# Mutating a helical minibinder against a CARD domain protein

The target was a protein from a bilaterian animal that contains a caspase recruitment domain (CARD), a small helical fold that commonly mediates protein-protein association. Its binding site was largely helical, with a partly hydrophobic patch flanked by basic side chains.

Target sequence: MDEKHKELLELHRSKFVRAIDVDRIYSILKSADVLSDDDISTINSQTSKTAKVEKLLDILPSKGMLAFQNLCHALETTYPHLLTLMFLGGNHKNATVATLTI

Starting binder, 91 residues: DNYAGMTIRELAQELRRILKRGPADHPAYAKAERKIEQLENHEGKSMEELLRILAQLLSALIDVFEGNDAILDAIAAVVVALAARIVKDHQ

The predicted pose of the binder on its target:
Amino acid sequence: MDEKHKELLELHRSKFVRAIDVDRIYSILKSADVLSDDDISTINSQTSKTAKVEKLLDILPSKGMLAFQNLCHALETTYPHLLTLMFLGGNHKNATVATLTI
Amino acid sequence: DNYAGMTIRELAQELRRILKRGPADHPAYAKAERKIEQLENHEGKSMEELLRILAQLLSALIDVFEGNDAILDAIAAVVVALAARIVKDHQ
């Protein structure tokens, strides 16, 4: 995962932990080969909803260069406000904001 | 979807209307209101400053409306339109 994407995830970590239900995004992340069945089992072994999101966010940085893009795809339909917050936090000067409006 | 063509001030006023539906005693409510006021009075501010204010506003609104997916989806749509208008006006 790109270093600035890791920084964006860390910047918003507390909001992700409070908001995300991992069950809503597993199918998208699994179909994109970001999470294996073993990864999902590890996340689901956590004792609380928030601990599951913490574990997901610990695992994602190690899942290759497409992990962030596929997380954004999963958030687009489930938690669009979190996606919007990340884009506003990441770039103030360019087509990233315009791409978000598309 | 009715946000096309709306000004920065009009979009900020839409977020004010949404905020008024929230719990006024929430710790983040006053911050959200202050950021909306800063966007309503946007003249003279750089694009970079306005986008920073908008991000701070969205962060506060997510806290105020935590757990209300329908309102948060509406907020996201207005914020996207507002960000797009800020960029357009500063090109």

The binder approached the site with helices 3 and 4. Its Leu54, Ala55, Leu58, Ile62, Leu72, Ala76, Val79 and Val80 covered the target's His81, Thr84, Leu85 and Leu88. At the rim, binder Ser59, Asp63, Glu66 and Asp69 made polar contacts with target Lys15, Arg18 and Arg24.

All structures and outcomes here were computed, and none was measured in a laboratory. In each round, a script mutated the best binder so far, called the parent, and the variant replaced it only if predicted to be better.

## Round 1: L58F + D73S

L58F + D73S was predicted to reduce affinity sharply. Binder Leu58, on helix 3, had rested against target Thr84, Leu85 and Leu88. Phenylalanine kept these neighbors and reached His81, but binder Ser59 lost its backbone hydrogen bond with target Lys15, and binder Val79 left target Thr84. The ring may have been too bulky, although Ser73 also gave up the aspartate's faint contact with target Pro80.

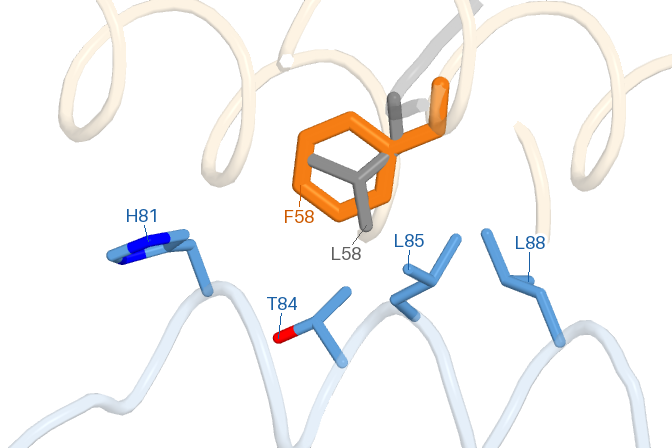
L58F beside target His81, Thr84, Leu85 and Leu88, with the old side chain gray, the new one orange and target residues blue. Throughout, dashed lines are the polar contacts of just the one model drawn; the text counts only contacts that most of the models share.

## Round 2: D63E

The D63E variant was expected to associate less readily than the parent. Binder Asp63, on helix 3, had formed salt bridges with target Lys15 and Arg18. Glutamate kept only Lys15, and the backbone hydrogen bond at binder Ser59 disappeared. Since charge was conserved, the extra methylene probably misplaced the carboxylate.

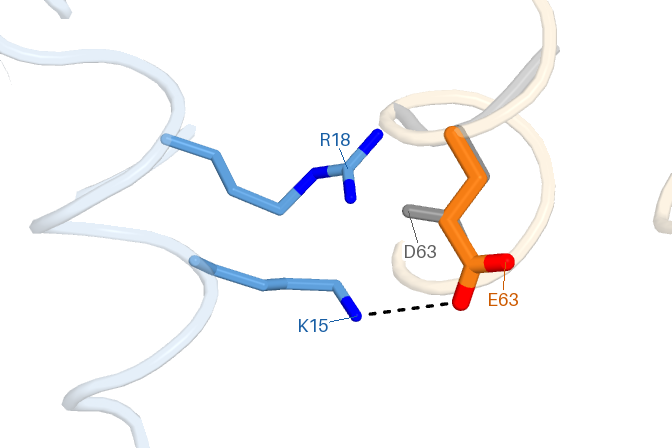
D63E with target Lys15 and Arg18.

## Round 3: A55Q + L58V

A55Q + L58V diminished predicted affinity. Binder Gln55 touched target Leu88 as alanine had, but the shorter Val58 no longer reached target Thr84. Binder Ser59 again lost its backbone hydrogen bond, while Asp73 settled against target Pro80. Poorer filling of the patch was a plausible cause, though neither mutation was tested alone.

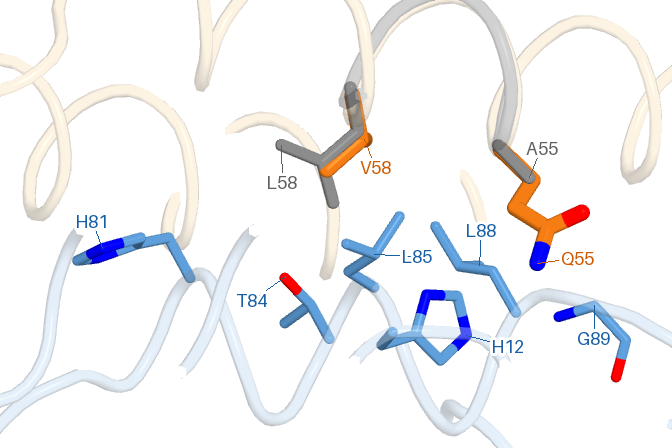
A55Q + L58V near target His81, Thr84, Leu85 and Leu88.

## Round 4: E48R

With E48R, the binder's modelled hold on the target loosened. Binder Glu48, on helix 3, had grazed target Lys93, whereas arginine found no lasting partner. Reversing the charge near a lysine may have turned a weak attraction into repulsion. A new contact between binder Asp73 and target Pro80 did not compensate.

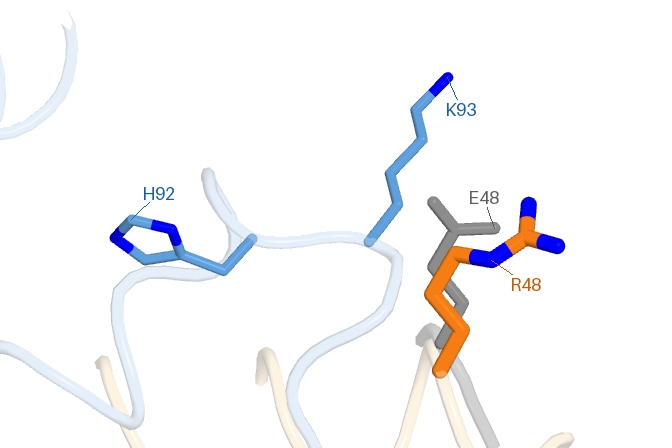
E48R near target His92 and Lys93.

## Round 5: G5K + K31E

G5K + K31E was predicted to enhance affinity. Neither binder position 5, in a loop, nor position 31, on helix 2, touched the target consistently before or after, so contacts did not explain the gain. Both mutations were carried forward in the new parent.

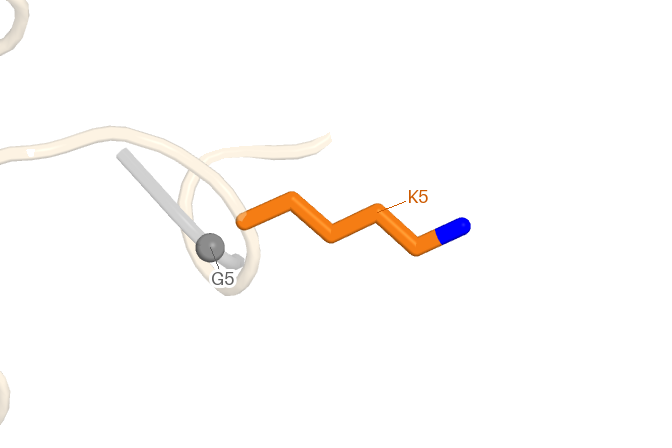
G5K, with no target residue near enough to draw.

## Round 6: L58I + S59A

The L58I + S59A variant was expected to associate far less readily than the parent. No reliable binding arrangement emerged. In the parent, binder Leu58 had lain against target Thr84 and Leu85, and Ser59 had hydrogen-bonded with target Lys15. Isoleucine branches closer to the backbone and alanine lacks a hydroxyl, so either could have been responsible.

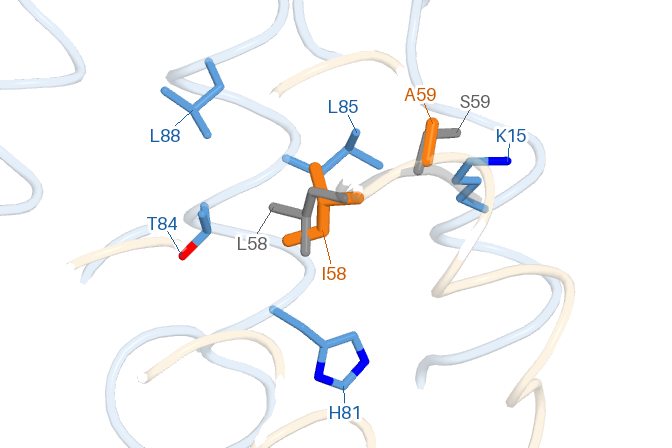
L58I + S59A with target Lys15, Thr84 and Leu85.

## Round 7: S59D + D89E

S59D + D89E roughly retained the parent's predicted affinity. Binder Asp59 preserved the backbone hydrogen bond and formed a salt bridge with target Lys15, and binder Ala76 gained contact with target Pro80. Position 89, on helix 4, remained outside the interface. The salt bridge may simply have substituted for serine's side-chain hydrogen bond, and the parent was kept.

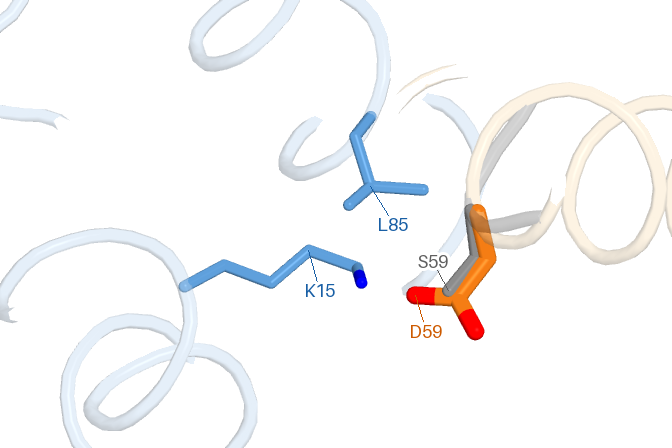
S59D beside target Lys15 and Leu85.

## Round 8: L58Q + D73E

With L58Q + D73E, the computed hold loosened greatly. The variant could not be placed on the target with confidence. Glutamine put a polar amide where binder Leu58 had covered target Thr84 and Leu85, and burying an amide without partners is costly. This seemed the likelier cause, since binder Asp73 had only brushed target Pro80 and His81.

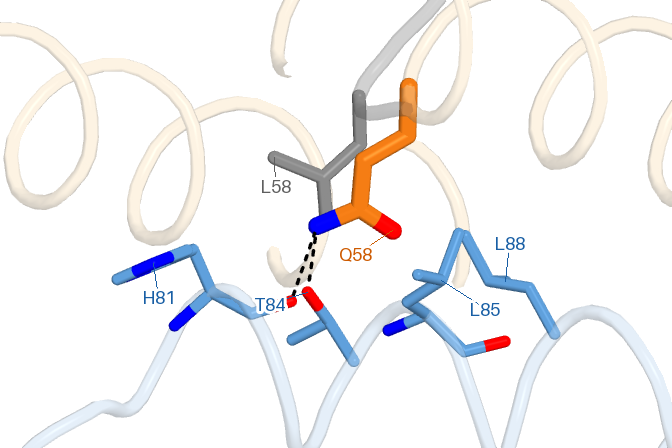
L58Q with target His81, Thr84, Leu85 and Leu88.

## Round 9: L72Q + A84V

L72Q + A84V was predicted to be strongly affinity-reducing. The modelled complex became too uncertain to read. On helix 4, binder Leu72 had leaned on target His81, whereas Ala84 had no regular partner. Losing the nonpolar cover over the histidine ring was a reasonable explanation, though an effect of valine could not be excluded.

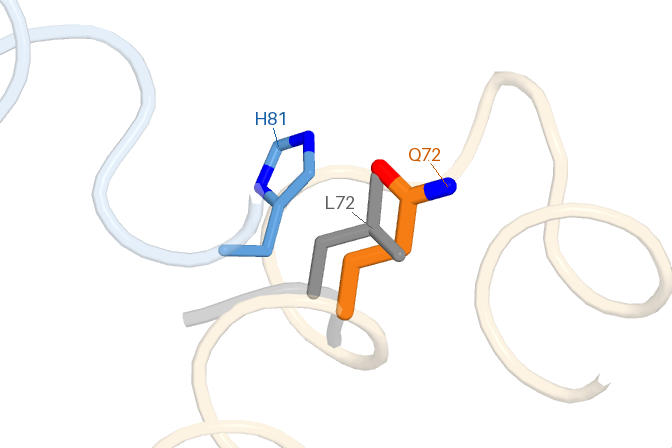
L72Q beside target His81.

## Round 10: L82M

The L82M variant was expected to associate about as readily as the parent, and was not adopted. Neither leucine nor methionine at this helix 4 position engaged the target, consistent with the mild effect of exchanging similar hydrophobic residues.

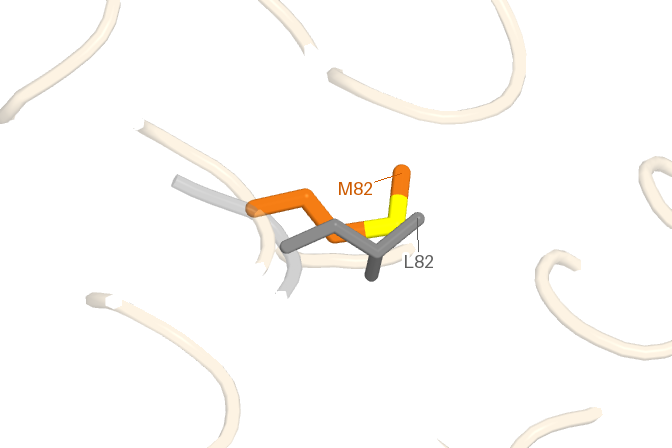
L82M, with no target residue within drawing range.

## Round 11: L72T + V79K

L72T + V79K greatly diminished predicted affinity. No dependable bound structure was obtained. Binder Leu72 and Val79 had supplied nonpolar contacts with target His81 and Thr84, respectively. Threonine is shorter and more polar than leucine, and lysine brought a charge to the patch, so both changes could have weakened the packing of helix 4.

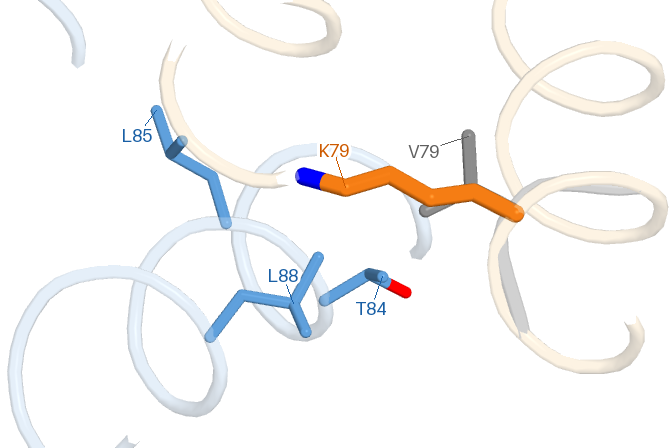
V79K laid onto the parent's pose, near target Thr84, Leu85 and Leu88.

## Round 12: A76V

With A76V, the modelled hold was essentially unchanged. Binder Val76, on helix 4, met target His81 as alanine had, and binder Ser59 gained contact with target Leu85. There appeared to be room for the larger side chain but little reward, and alanine stayed.

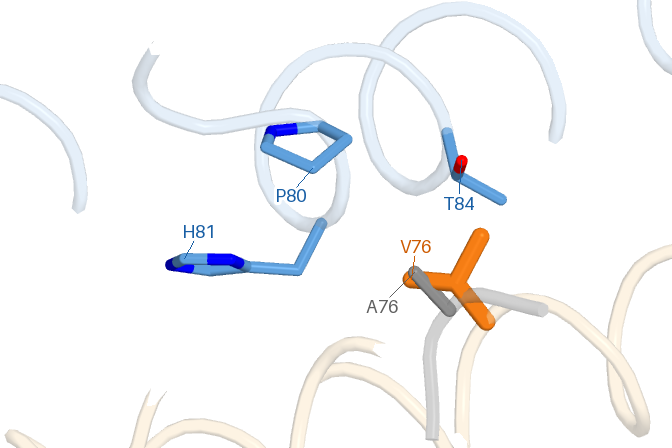
A76V with target Pro80, His81 and Thr84.

## Round 13: L11Q + V80R

L11Q + V80R was predicted to enhance affinity. Binder Val80, on helix 4, had only skimmed target Thr84, Leu100 and Thr101 in this parent. Arginine formed a salt bridge with target Glu76, hydrogen-bonded to the Pro80 backbone and to Thr84, and lay against Thr84. Its length and guanidinium group appeared well suited to these partners. Binder Ala76 also gained contact with target Pro80, while position 11, on helix 1, stayed clear of the target. Both mutations were carried forward.

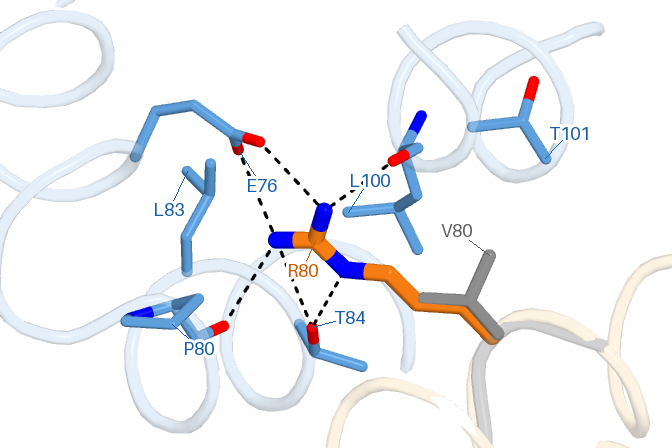
V80R with target Glu76, Pro80 and Thr84.

## Round 14: S59G + I62F

The S59G + I62F variant was expected to associate much less readily than the parent. On helix 3, Gly59 lost serine's hydrogen bonds with target Lys15, while Phe62 kept isoleucine's neighbors, target Lys15, His81 and Leu85. The binder shifted: Leu58 met target Leu88, but Leu54 and Ala55 left it, and Ala76 left target Pro80. A bulky ring beside a weakened polar anchor may have unseated the helix.

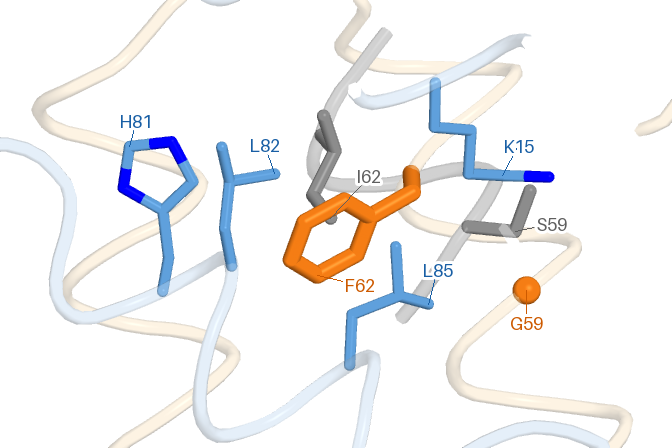
S59G + I62F near target Lys15, His81 and Leu85.

## Round 15: R80V

R80V diminished predicted affinity. Binder Val80 still touched target Thr84, but the salt bridge to Glu76 and the hydrogen bonds to Pro80 and Thr84 vanished, as did binder Ala76's contact with Pro80. Because Gln11 remained, this reversal isolated the arginine's contribution and supported crediting it in round 13. Arg80 was kept.

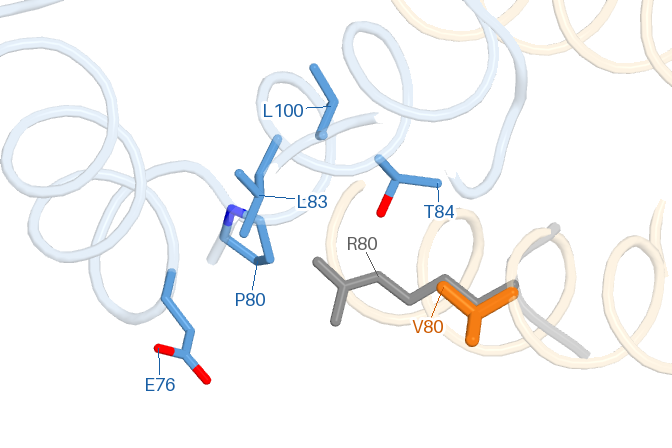
R80V with target Glu76, Pro80 and Thr84.

## Round 16: R52K + D73T

With R52K + D73T, the computed hold stayed about the same. Binder position 52, on helix 3, remained basic and unengaged, and Thr73, on helix 4, grazed target Pro80 as aspartate had. This tolerance hinted that position 58 had mattered more than 73 in rounds 1 and 8. Neither mutation was kept.

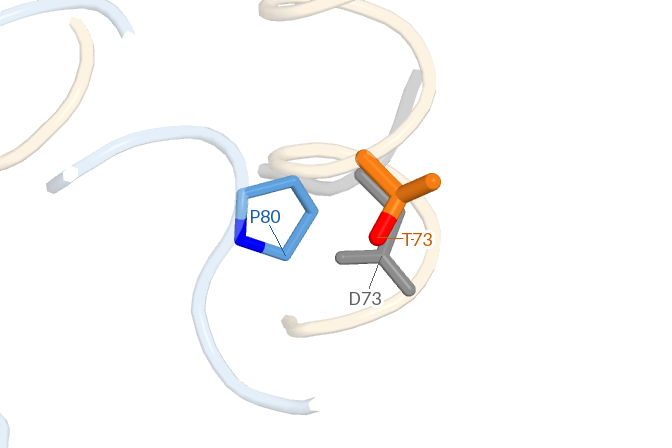
D73T beside target Pro80.

## Round 17: L54A

L54A was predicted to be affinity-neutral. Binder Leu54, on helix 3, had rested on target Leu88, which alanine scarcely reached. That contact apparently contributed little, although the parent, with leucine, was retained.

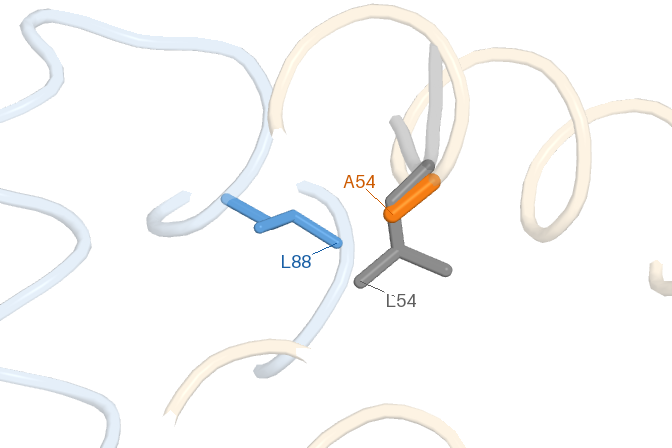
L54A beside target Leu88.

## Round 18: A84K

The A84K variant was expected to associate about as readily as the parent, and was set aside. Binder Ala84 had lightly touched target Val97 and Thr101, and lysine made no persistent contact. The position seemed peripheral, which cast further suspicion on L72Q in round 9.

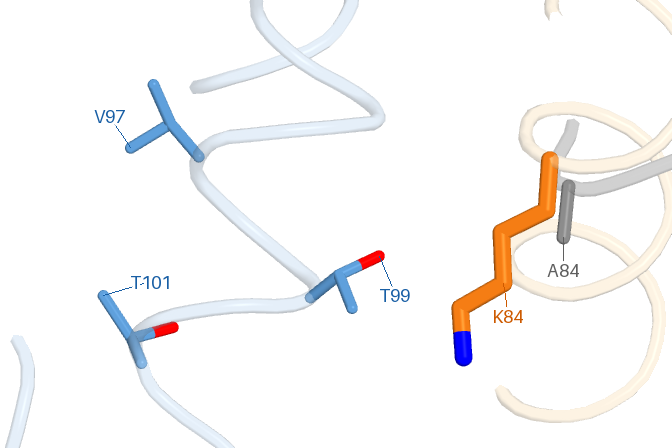
A84K near target Val97, Thr99 and Thr101.

## Round 19: D69L

D69L improved predicted affinity over the parent. Binder Asp69, on helix 4, had formed a salt bridge with target Arg24. Leucine gave this up and nestled against target Tyr79. Salt bridges exposed to water often contribute little, so covering an aromatic ring was probably the better use of this position. The mutation was kept.

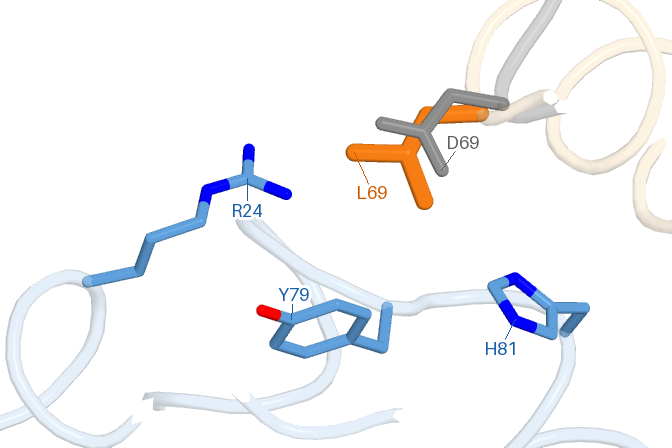
D69L with target Arg24, Tyr79 and His81.

## The final design

The best design carried G5K + L11Q + K31E + D69L + V80R. Its interface was modelled with confidence, and it was predicted to bind far better than the starting binder.

Final sequence: DNYAKMTIREQAQELRRILKRGPADHPAYAEAERKIEQLENHEGKSMEELLRILAQLLSALIDVFEGNLAILDAIAAVVRALAARIVKDHQ

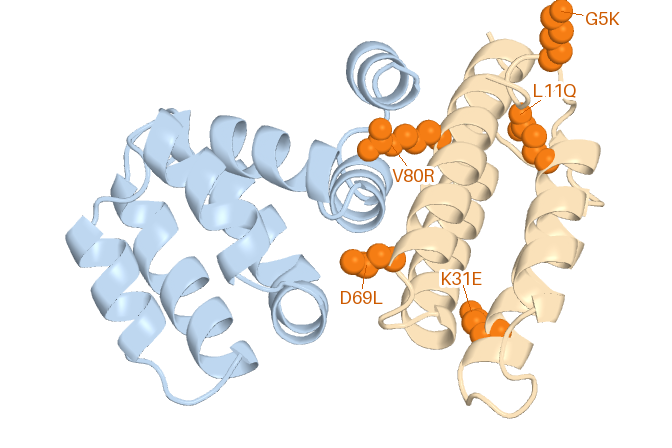
The final complex, with the target pale blue, the binder pale orange and the side chains that differ from the start as orange spheres.

## What the predictions favored

The predictions favored a fitted nonpolar center, with binder Leu58, Ile62, Leu72 and Val79 covering target His81, Thr84 and Leu85. Every variant that altered one of these fared worse, although each carried a second mutation. Aromatic, shorter, differently branched or polar replacements there were therefore changes to treat with caution.

Around that center, the clearest preferences were arginine at binder position 80, reaching target Glu76, Pro80 and Thr84, and leucine at 69, against target Tyr79. On the basic rim, target Lys15 was suited by serine or aspartate at binder position 59 and by aspartate at 63, while binder Glu66 paired with target Arg18. Binder positions 54, 73, 76, 82 and 84 each accepted a substitution with little predicted effect.

The predictions argued against lengthening binder Asp63, placing arginine at 48 near target Lys93, or removing the polar side chain at 59 while altering its hydrophobic neighbors. They also favored judging each salt bridge by its setting: the one to target Glu76 came with hydrogen bonds and packing, whereas the one to target Arg24 was worth trading for a nonpolar contact.